Mutating a minibinder against NusG

The target was the bacterial transcription termination/antitermination protein NusG.

Target sequence: MARQWYILHTYSGFEEQVKTAMLERIKQLGQEESFGEILVPTEQVVEMVKGAKKTSARKFFPGYILLNVDLNDETWHTVRGTPKVTGFVGNDLHPEPLPDEDAMKIIGRIRDGAMKPKPKVSYEVGDVVRVVDGPFANFQGVVDNVNPDKGRVRVMVSIFGRETPVELEFIQVVSA

Starting binder: DEEEEAMERFVERHRDFYEEYIPNMYYIFLALMKMLKRAGNDRRARRRLRRFLRELFRAMLRYFREYYAQ

Modelled complex:
């Protein structure tokens, strides 16, 4: 058996429609033996909302599908002939498969969706952070105020020994 | 090239978070970086891979922010 995993590009928003259409084409052409799974990559996210946990599946790689196939001229045409498929990622004519060890890590986690319950982390007043985006990138500062509901933080950035208050989003800072 | 290195450094710096909380994005990011390095002089493939990497990285940043929010 020579099935390998590939990344397939589709028009964004059509991932499930492509999966369904491709499965129909595979069946119509009698190629089920050459194909394994077709997976739309998602990530399950656990959030704390007012003390309650919520789990949601989120599509995190719009326009891409993971495809397990024994790729040859016949199956290549089956895939490329599916509506809304734009091509294989990388070299479309001679696609390179994902290395098996990487593919197994990705596929196993996508199927399981098992997530450890983790609370969201917020910054606290007094935390030392470094700015990673924006006009103050690479400066360090101390958190002065936190608005966790909005994901914003006020950081006292030290510039030449003078502290300047800067309003930032959590994604603009990291722990120093 | 500089952007790619910056993305790689950020993801590596926060490896424990990504591997623990959103591992599928993390491993796809690593796979795409490998494919980009292997693409060599194939400008079309590299351009597509860079676009994919940027979109994925923006999503990874959004989840990082949500992790740090209440």
């Amino acid at each position: 058996m020579a099935r390998q995993w590939y990344i397939l590009h589709t028009y964004s928003g059509f991932e499930e429609q492509v999966k369904t259409a491709m499965l129909e084409r595979i069946k119509q052409l009698g190629q089920e033996e050459s194909f394994g799974e077709i997976l739309v990559p998602t990530e399950q996210v656990v959030e704390m909302v007012k003390g309650a946990k919520k789990t949601s599946a989120r599509k995190f790689f719009p326009g891409y599908i993971l495809l397990n196939v024994d790729l040859n001229d016949e199956t290549w045409h089956t895939v490329r002939g599916t509506p809304k498929v734009t091509g294989f990622v990388g070299n479309d004519l001679h696609p390179e498969p994902l290395p098996d060890e990487d593919a197994m890590k990705i596929i196993g986690r996508i199927r399981d969706g098992a997530m450890k319950p983790k609370p969201k982390v917020s910054y606290e007043v007094g935390d030392v952070v470094r700015v990673v985006d924006g006009p103050f990138a690479n400066f360090q500062g101390v958190v002065d105020n936190v608005n966790p509901d909005k994901g914003r933080v006020r950081v006292m950035v030290s510039i030449f020994g003078r502290e300047t208050p800067v309003e930032l989003e959590f994604i603009q800072v990291v722990s120093a | 090239d500089e952007e790619e290195e910056a993305m790689e450094r950020f993801v590596e710096r926060h490896r424990d978070f990504y591997e623990e909380y959103i591992p599928n994005m993390y491993y796809i990011f690593l796979a795409l970086m490998k494919m980009l390095k292997r693409a060599g002089n194939d400008r079309r493939a590299r351009r597509r891979l860079r676009r994919f990497l940027r979109e994925l990285f923006r999503a990874m940043l959004r989840y990082f922010r949500e992790y740090y929010a209440q």

All structures here, and every verdict on whether a mutation helped, hurt or left binding alone, came from computation rather than measurement.

Round 1 put P23→A in the binder's second helix and F52→M and A69→L in its third. The starting design, the initial reference, had no reliable pose, so the old residues had no assignable contacts. The set was computed to be neutral, and the variant's placement was just as uncertain.

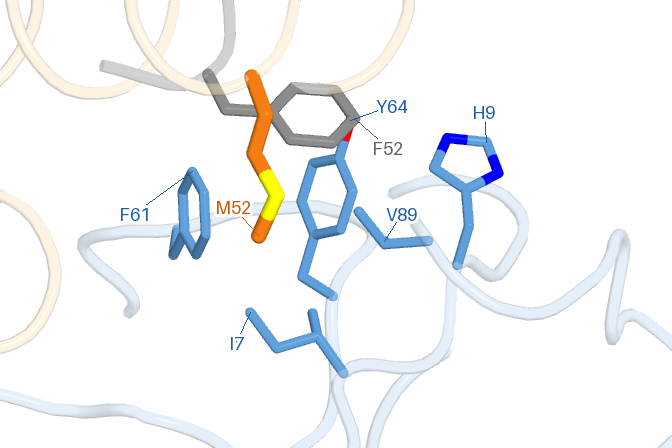
Binder F52→M with target H9, Y64 and V89, the old side chain in gray, the new one in orange and target residues in blue, as in all close-ups. Dashes in these pictures mark polar contacts in a single prediction; only those that persist from model to model count as bonds in the text.

Round 2 combined R48→L, R51→N and F52→M, all in the third helix and without known partners. Predicted binding stayed about level. Removing these positive charges produced no dependable pose.

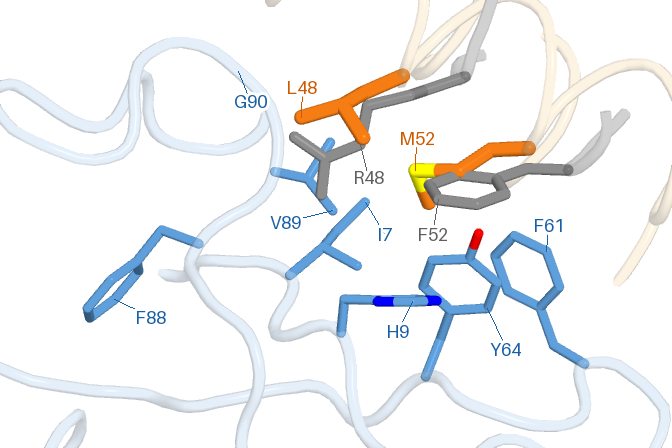
Binder F52→M and R48→L with target H9, Y64, F88 and G90.

Round 3 tried R13→N in the first helix with Y63→E and Y68→I in the third, again with no old contacts to go on. This too was computed to be neutral, and the binding mode remained unresolved.

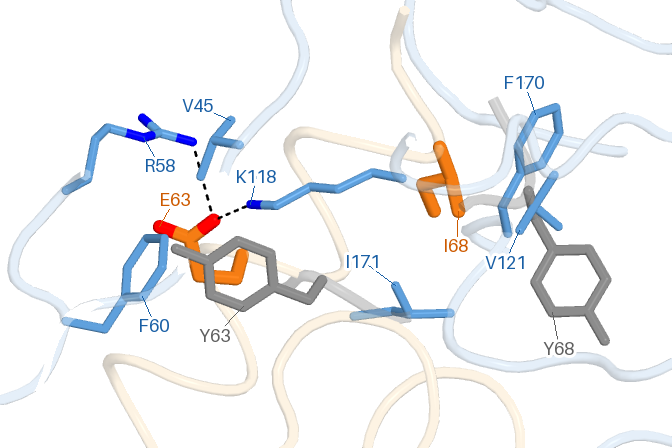
Binder Y63→E and Y68→I with target V45, F60, F170 and I171.

In round 4, R51→Q, L56→K and L61→I altered the still unplaced third helix. The calculation showed no real difference. Without a trustworthy pose, that said little about whether position 56 tolerated a charge.

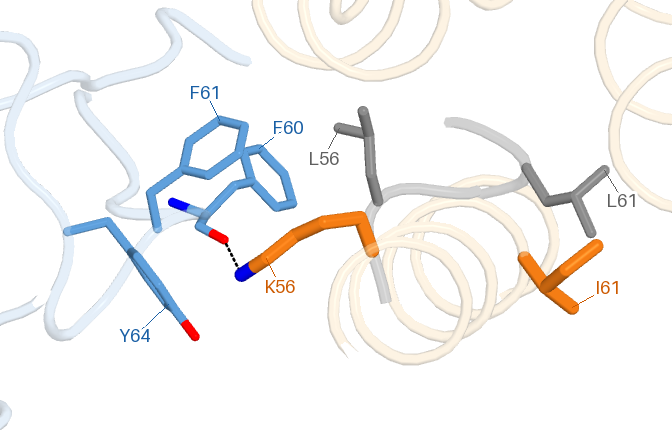
Binder L56→K and L61→I with target F60, F61 and Y64.

Round 5 made the conservative swaps F52→Y and E66→D, neither at a residue with established contacts. They were computed to have little effect. No convincing pose emerged, and the starting design remained the reference.

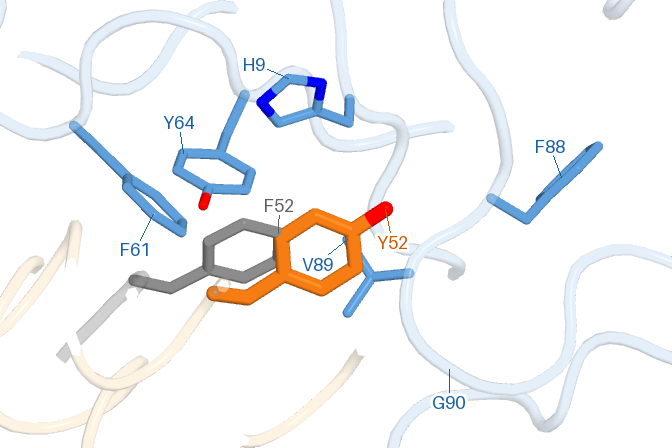
Binder F52→Y with target H9, Y64 and V89.

Round 6 introduced E20→R, N24→S and F52→H, one in each helix, where contacts were still undefined. The combination was computed to be favorable and became the reference. A credible pose now appeared, with binder S24 hydrogen bonding to target E43 through both backbone and side chain. Binder H52 lay against target H9, Y64 and V89 and made a backbone hydrogen bond with Y64, while binder R20 only grazed target D133 and I171. The serine and histidine plausibly gave the binder polar anchors, though neither was tested alone.

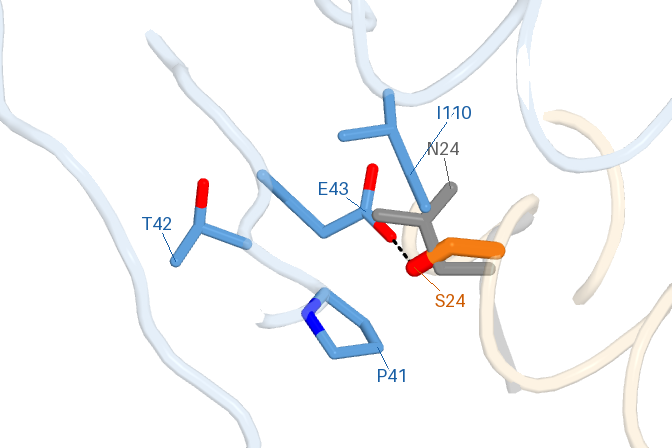
Binder N24→S with target P41, E43 and I110, the old binder laid onto the new pose.

Round 7 paired Y21→R in the first helix with L32→I in the second. The tyrosine had rested on target K116 and the leucine on target V89. This pair was also computed to be favorable and was carried forward. Binder I32 kept the V89 contact, and binder R21 just brushed target E43. The pose shifted, and binder R48 lost its hydrogen bond to the backbone of target G90. The contacts did not explain the gain.

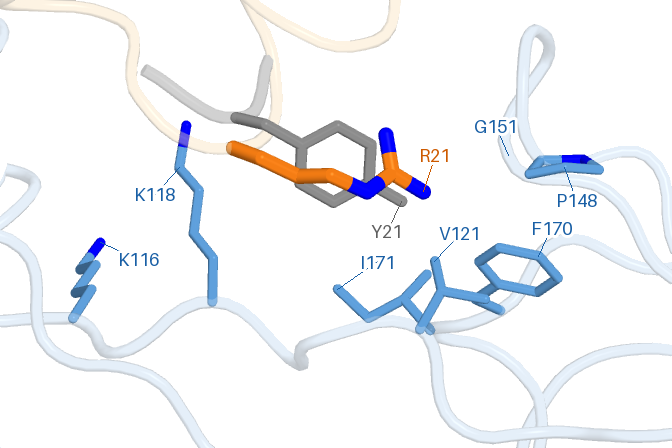
Binder Y21→R with target K116, K118 and I171.

Round 8 tested R20→M and M35→F. The arginine by then had no consistent partner, and the methionine, in the second helix, packed against target L98. The result was computed to be unfavorable, so both were dropped. Binder M20 gained packing on target V174 and a backbone hydrogen bond with target K118, and binder Y67 reached target I171. Binder F35, however, left L98 for target V89 and E96. Losing L98 may have outweighed the additions, but the arginine's removal could also have mattered.

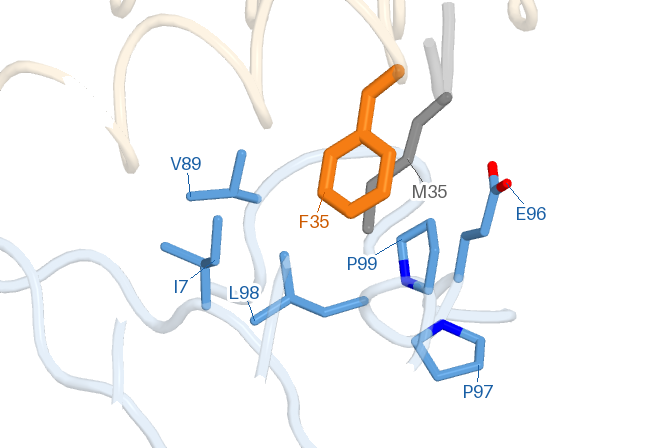
Binder M35→F with target V89, E96 and L98.

Round 9 brought R21→S, Y27→M and Y63→H. Binder R21 and Y63 had only skimmed target E43 and V45, respectively, while Y27 lay on target I106 and R109. The changes were computed to be neutral and were not kept. Binder S21 stayed marginal, M27 held the tyrosine's partners, H63 settled onto target V45, and M25 picked up target P62. Position 27 apparently did not need an aromatic ring.

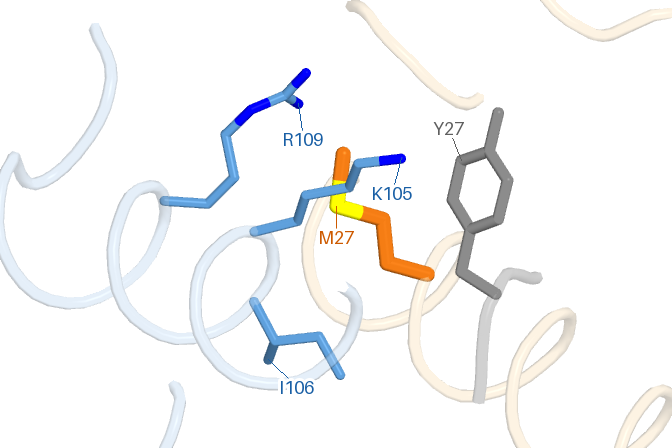
Binder Y27→M with target K105, I106 and R109.

Round 10 made E55→R and Y63→F in the third helix. The glutamate had hydrogen bonded to target H9 and packed on target P62, and the tyrosine had been in faint contact with target V45. Predicted binding hardly moved, leaving the reference in place. Binder R55 lost the hydrogen bond and only brushed target H9, P62 and Y64, while binder F63 packed on target F60 and binder R21 on target I171. New packing may have offset the lost polar contact.

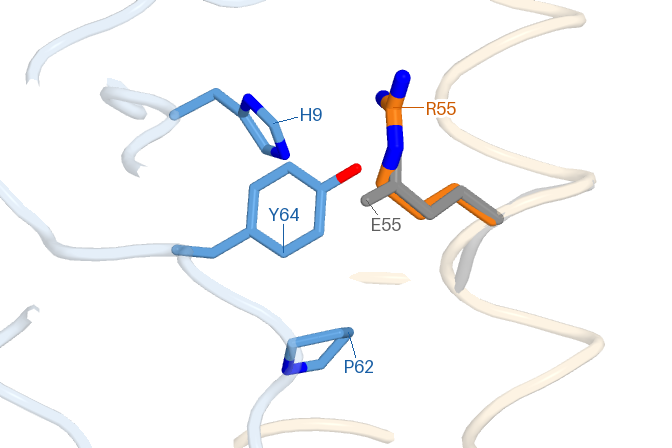
Binder E55→R with target H9, P62 and Y64, the old binder laid onto the new pose.

Round 11 put aromatics into the second helix with M25→F and M35→Y. The first methionine had touched target F60 and F61, the second target L98. The pair was computed to be neutral and was set aside. Binder F25 met target E43, F60 and P62. Binder Y35 covered target V89, E96 and L98 and hydrogen bonded to the backbones of the latter two. Unlike phenylalanine, tyrosine kept L98, perhaps held there by its hydroxyl, yet the extra contacts brought no net predicted gain.

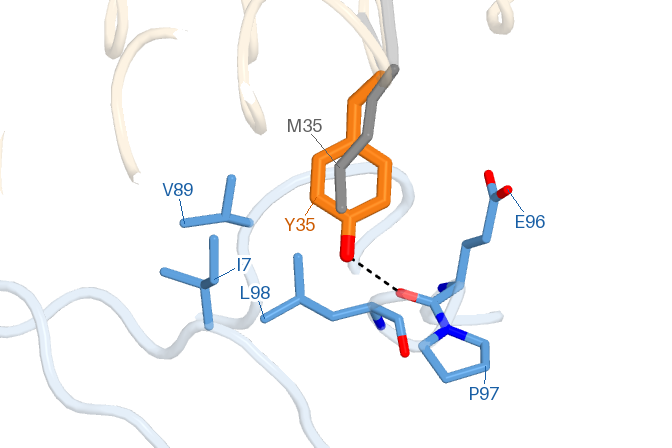
Binder M35→Y with target V89, E96 and L98.

Round 12 combined F17→Y, at a first-helix position without a stable contact, and A31→K, where the alanine lightly touched target L98 and I106. This was computed to be strongly unfavorable and was discarded. Binder Y17 still had no partner. Binder K31 formed a salt bridge with target E96 and packed on L98, but the pose moved. A long, charged side chain probably fitted poorly where the second helix approached hydrophobic target residues, although the lysine was not tested separately.

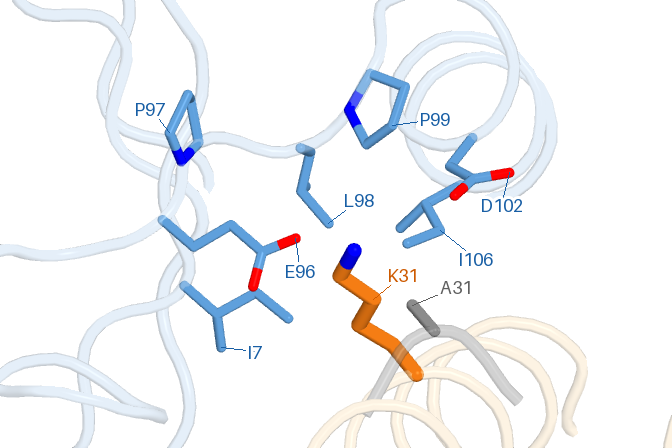
Binder A31→K with target E96, L98 and I106.

Round 13 tried E19→N and A45→L. The glutamate, in the first helix, had grazed target R109, and the alanine, in the third, had no lasting contact. Computed to be favorable, the variant became the reference. Binder N19 remained barely in reach of R109, whereas L45 now packed against target G90 and N91. Binder M25 gained target P62 as binder L56 lost it. The leucine's longer reach to that target loop was the likelier source of the gain.

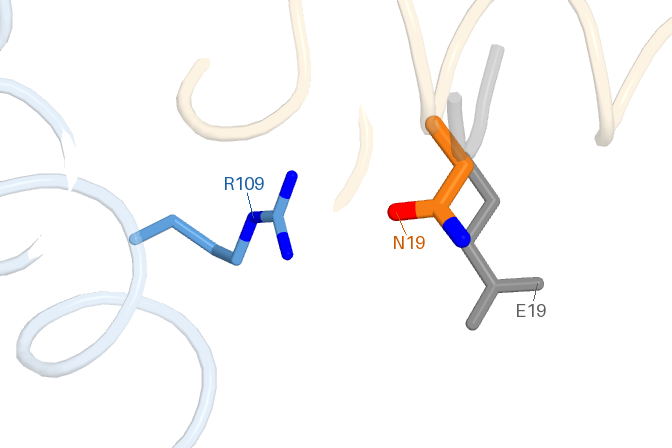
Binder E19→N with target R109.

Round 14 made Y27→A, K34→R and N41→G. The tyrosine had lain across target K105, I106 and R109, the lysine had packed and formed a salt bridge with target D102, and the loop asparagine had no steady partner. The trio was computed to be favorable and was adopted. Binder A27 still touched I106 and R109, R34 kept the salt bridge despite sitting near the like-charged K105, and G41 stayed out of contact. Binder P23 gained a backbone hydrogen bond with target R109, and binder M25 added target P41 and Y64. The smaller residue at 27 may have let the second helix seat more closely.

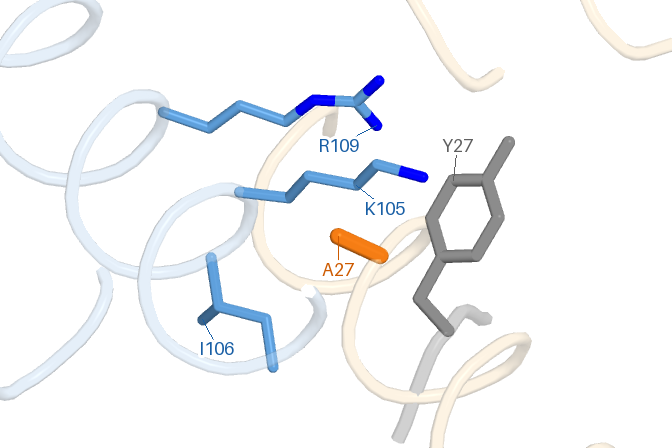
Binder Y27→A with target K105, I106 and R109.

Round 15 tested S24→V and E55→S. The serine had packed on target P41 and I110 and hydrogen bonded to target E43, and the glutamate had both leaned on and hydrogen bonded to target H9. The outcome was computed to be unfavorable, and the reference stood. Binder V24 packed well and kept the backbone bond to E43, but had no hydroxyl for the side-chain bond. Binder S55 lost steady contact altogether. Binder I28 gained target P41, and binder M25 traded P41 and Y64 for a backbone bond to E43, which binder P23 stopped packing against. The lost side-chain hydrogen bonds were a likely cause, though round 10 suggested the one to H9 could be compensated.

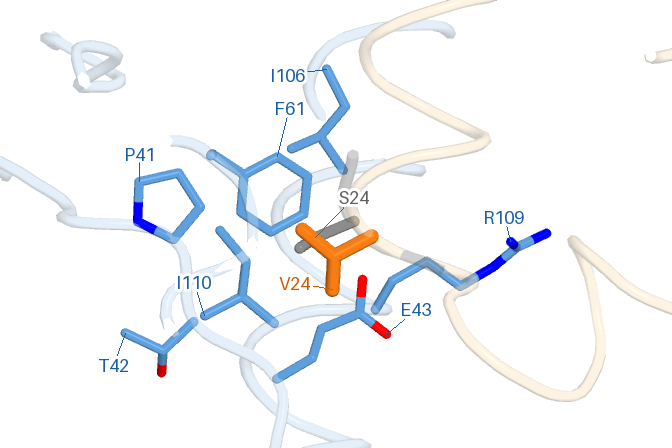
Binder S24→V with target P41, E43, R109 and I110.

Round 16 paired I22→S with the reversion L45→A. The isoleucine, in the loop before the second helix, had packed on target E43 and F60, and the leucine on target G90 and N91. Together they were computed to be highly unfavorable and were rejected. Binder S22 kept the same neighbors with much less hydrophobic surface, and A45 lost contact. The pose shifted, separating binder S24 from target P41 and binder M25 from target Y64, and breaking binder P23's bond to target R109. Trimming hydrophobic supports at separate sites probably loosened the whole fit.

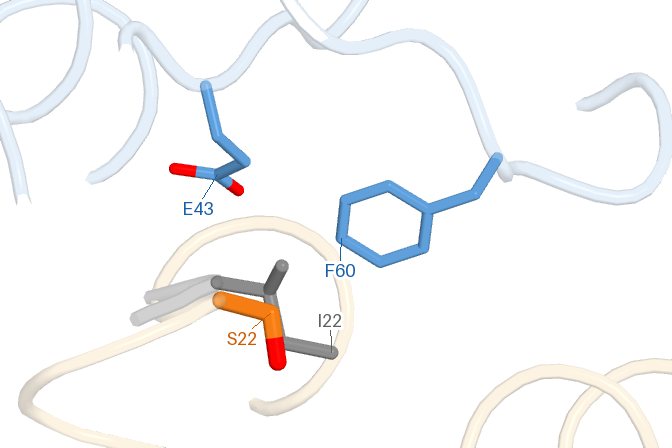
Binder I22→S with target E43 and F60.

Round 17 made H14→N and H52→M. Binder H14 had no regular partner, while H52 packed on target H9, Y64 and V89 and hydrogen bonded to Y64 through both backbone and side chain. The change was computed to be sharply unfavorable. Binder N14 made no steady contact, and M52 kept H9, V89 and the backbone bond but lost the packing and side-chain bond with Y64. Binder I32 gained target Y64 and binder R48 bonded to the backbone of target F88, while binder P23, S24 and M25 each lost packing. Position 52 was the likelier cause, since methionine could not replace a ring that both packed and hydrogen bonded.

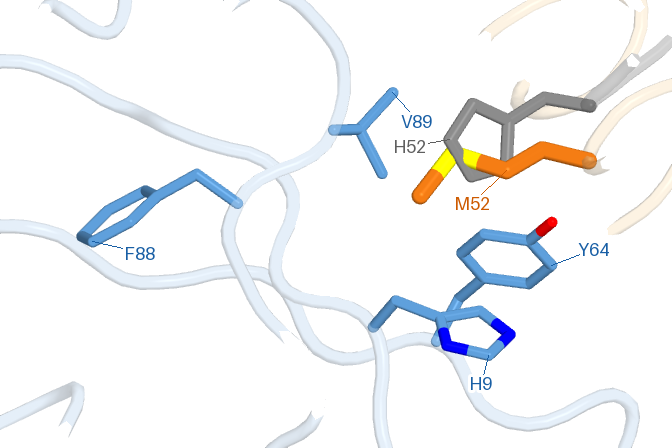
Binder H52→M with target H9, Y64 and V89.

The round 14 design was the best overall, with a confidently modelled interface and far better predicted binding than the start. It carried E19→N, E20→R, Y21→R, N24→S, Y27→A, L32→I, K34→R, N41→G, A45→L and F52→H.

Final binder: DEEEEAMERFVERHRDFYNRRIPSMYAIFLAIMRMLKRAGGDRRLRRRLRRHLRELFRAMLRYFREYYAQ

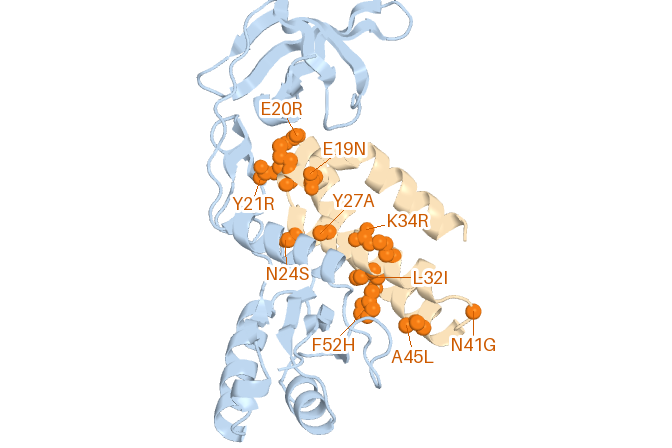
The whole final complex, with the target in pale blue, the binder in pale orange and side chains that differ from the start as orange spheres.

For this target, the predictions favored a hydrophobic face on the binder's second and third helices, held by well-placed polar groups. Binder I22, M25, I28 and L56 covered the target surface around I7, F60, P62, Y64 and L66, while binder I32, M35 and L45 reached target V89, L98 and G90/N91, respectively. The favored polar residues were serine at binder position 24 for target E43, histidine at 52 for target Y64, a positive side chain at 34 for target D102 and, less clearly, glutamate at 55 for target H9. Alanine suited binder positions 27 and 31, near the target's D102–I110 helix.

Since mutations always came in groups, these assignments remain inferences. The predictions argued against a long charged residue at binder position 31, shrinking 22 and 45 together, and removing side-chain hydrogen bonding at 24 or 52. Larger aromatics at 25 and 35 offered no computed advantage, and extra contacts alone did not make a design better.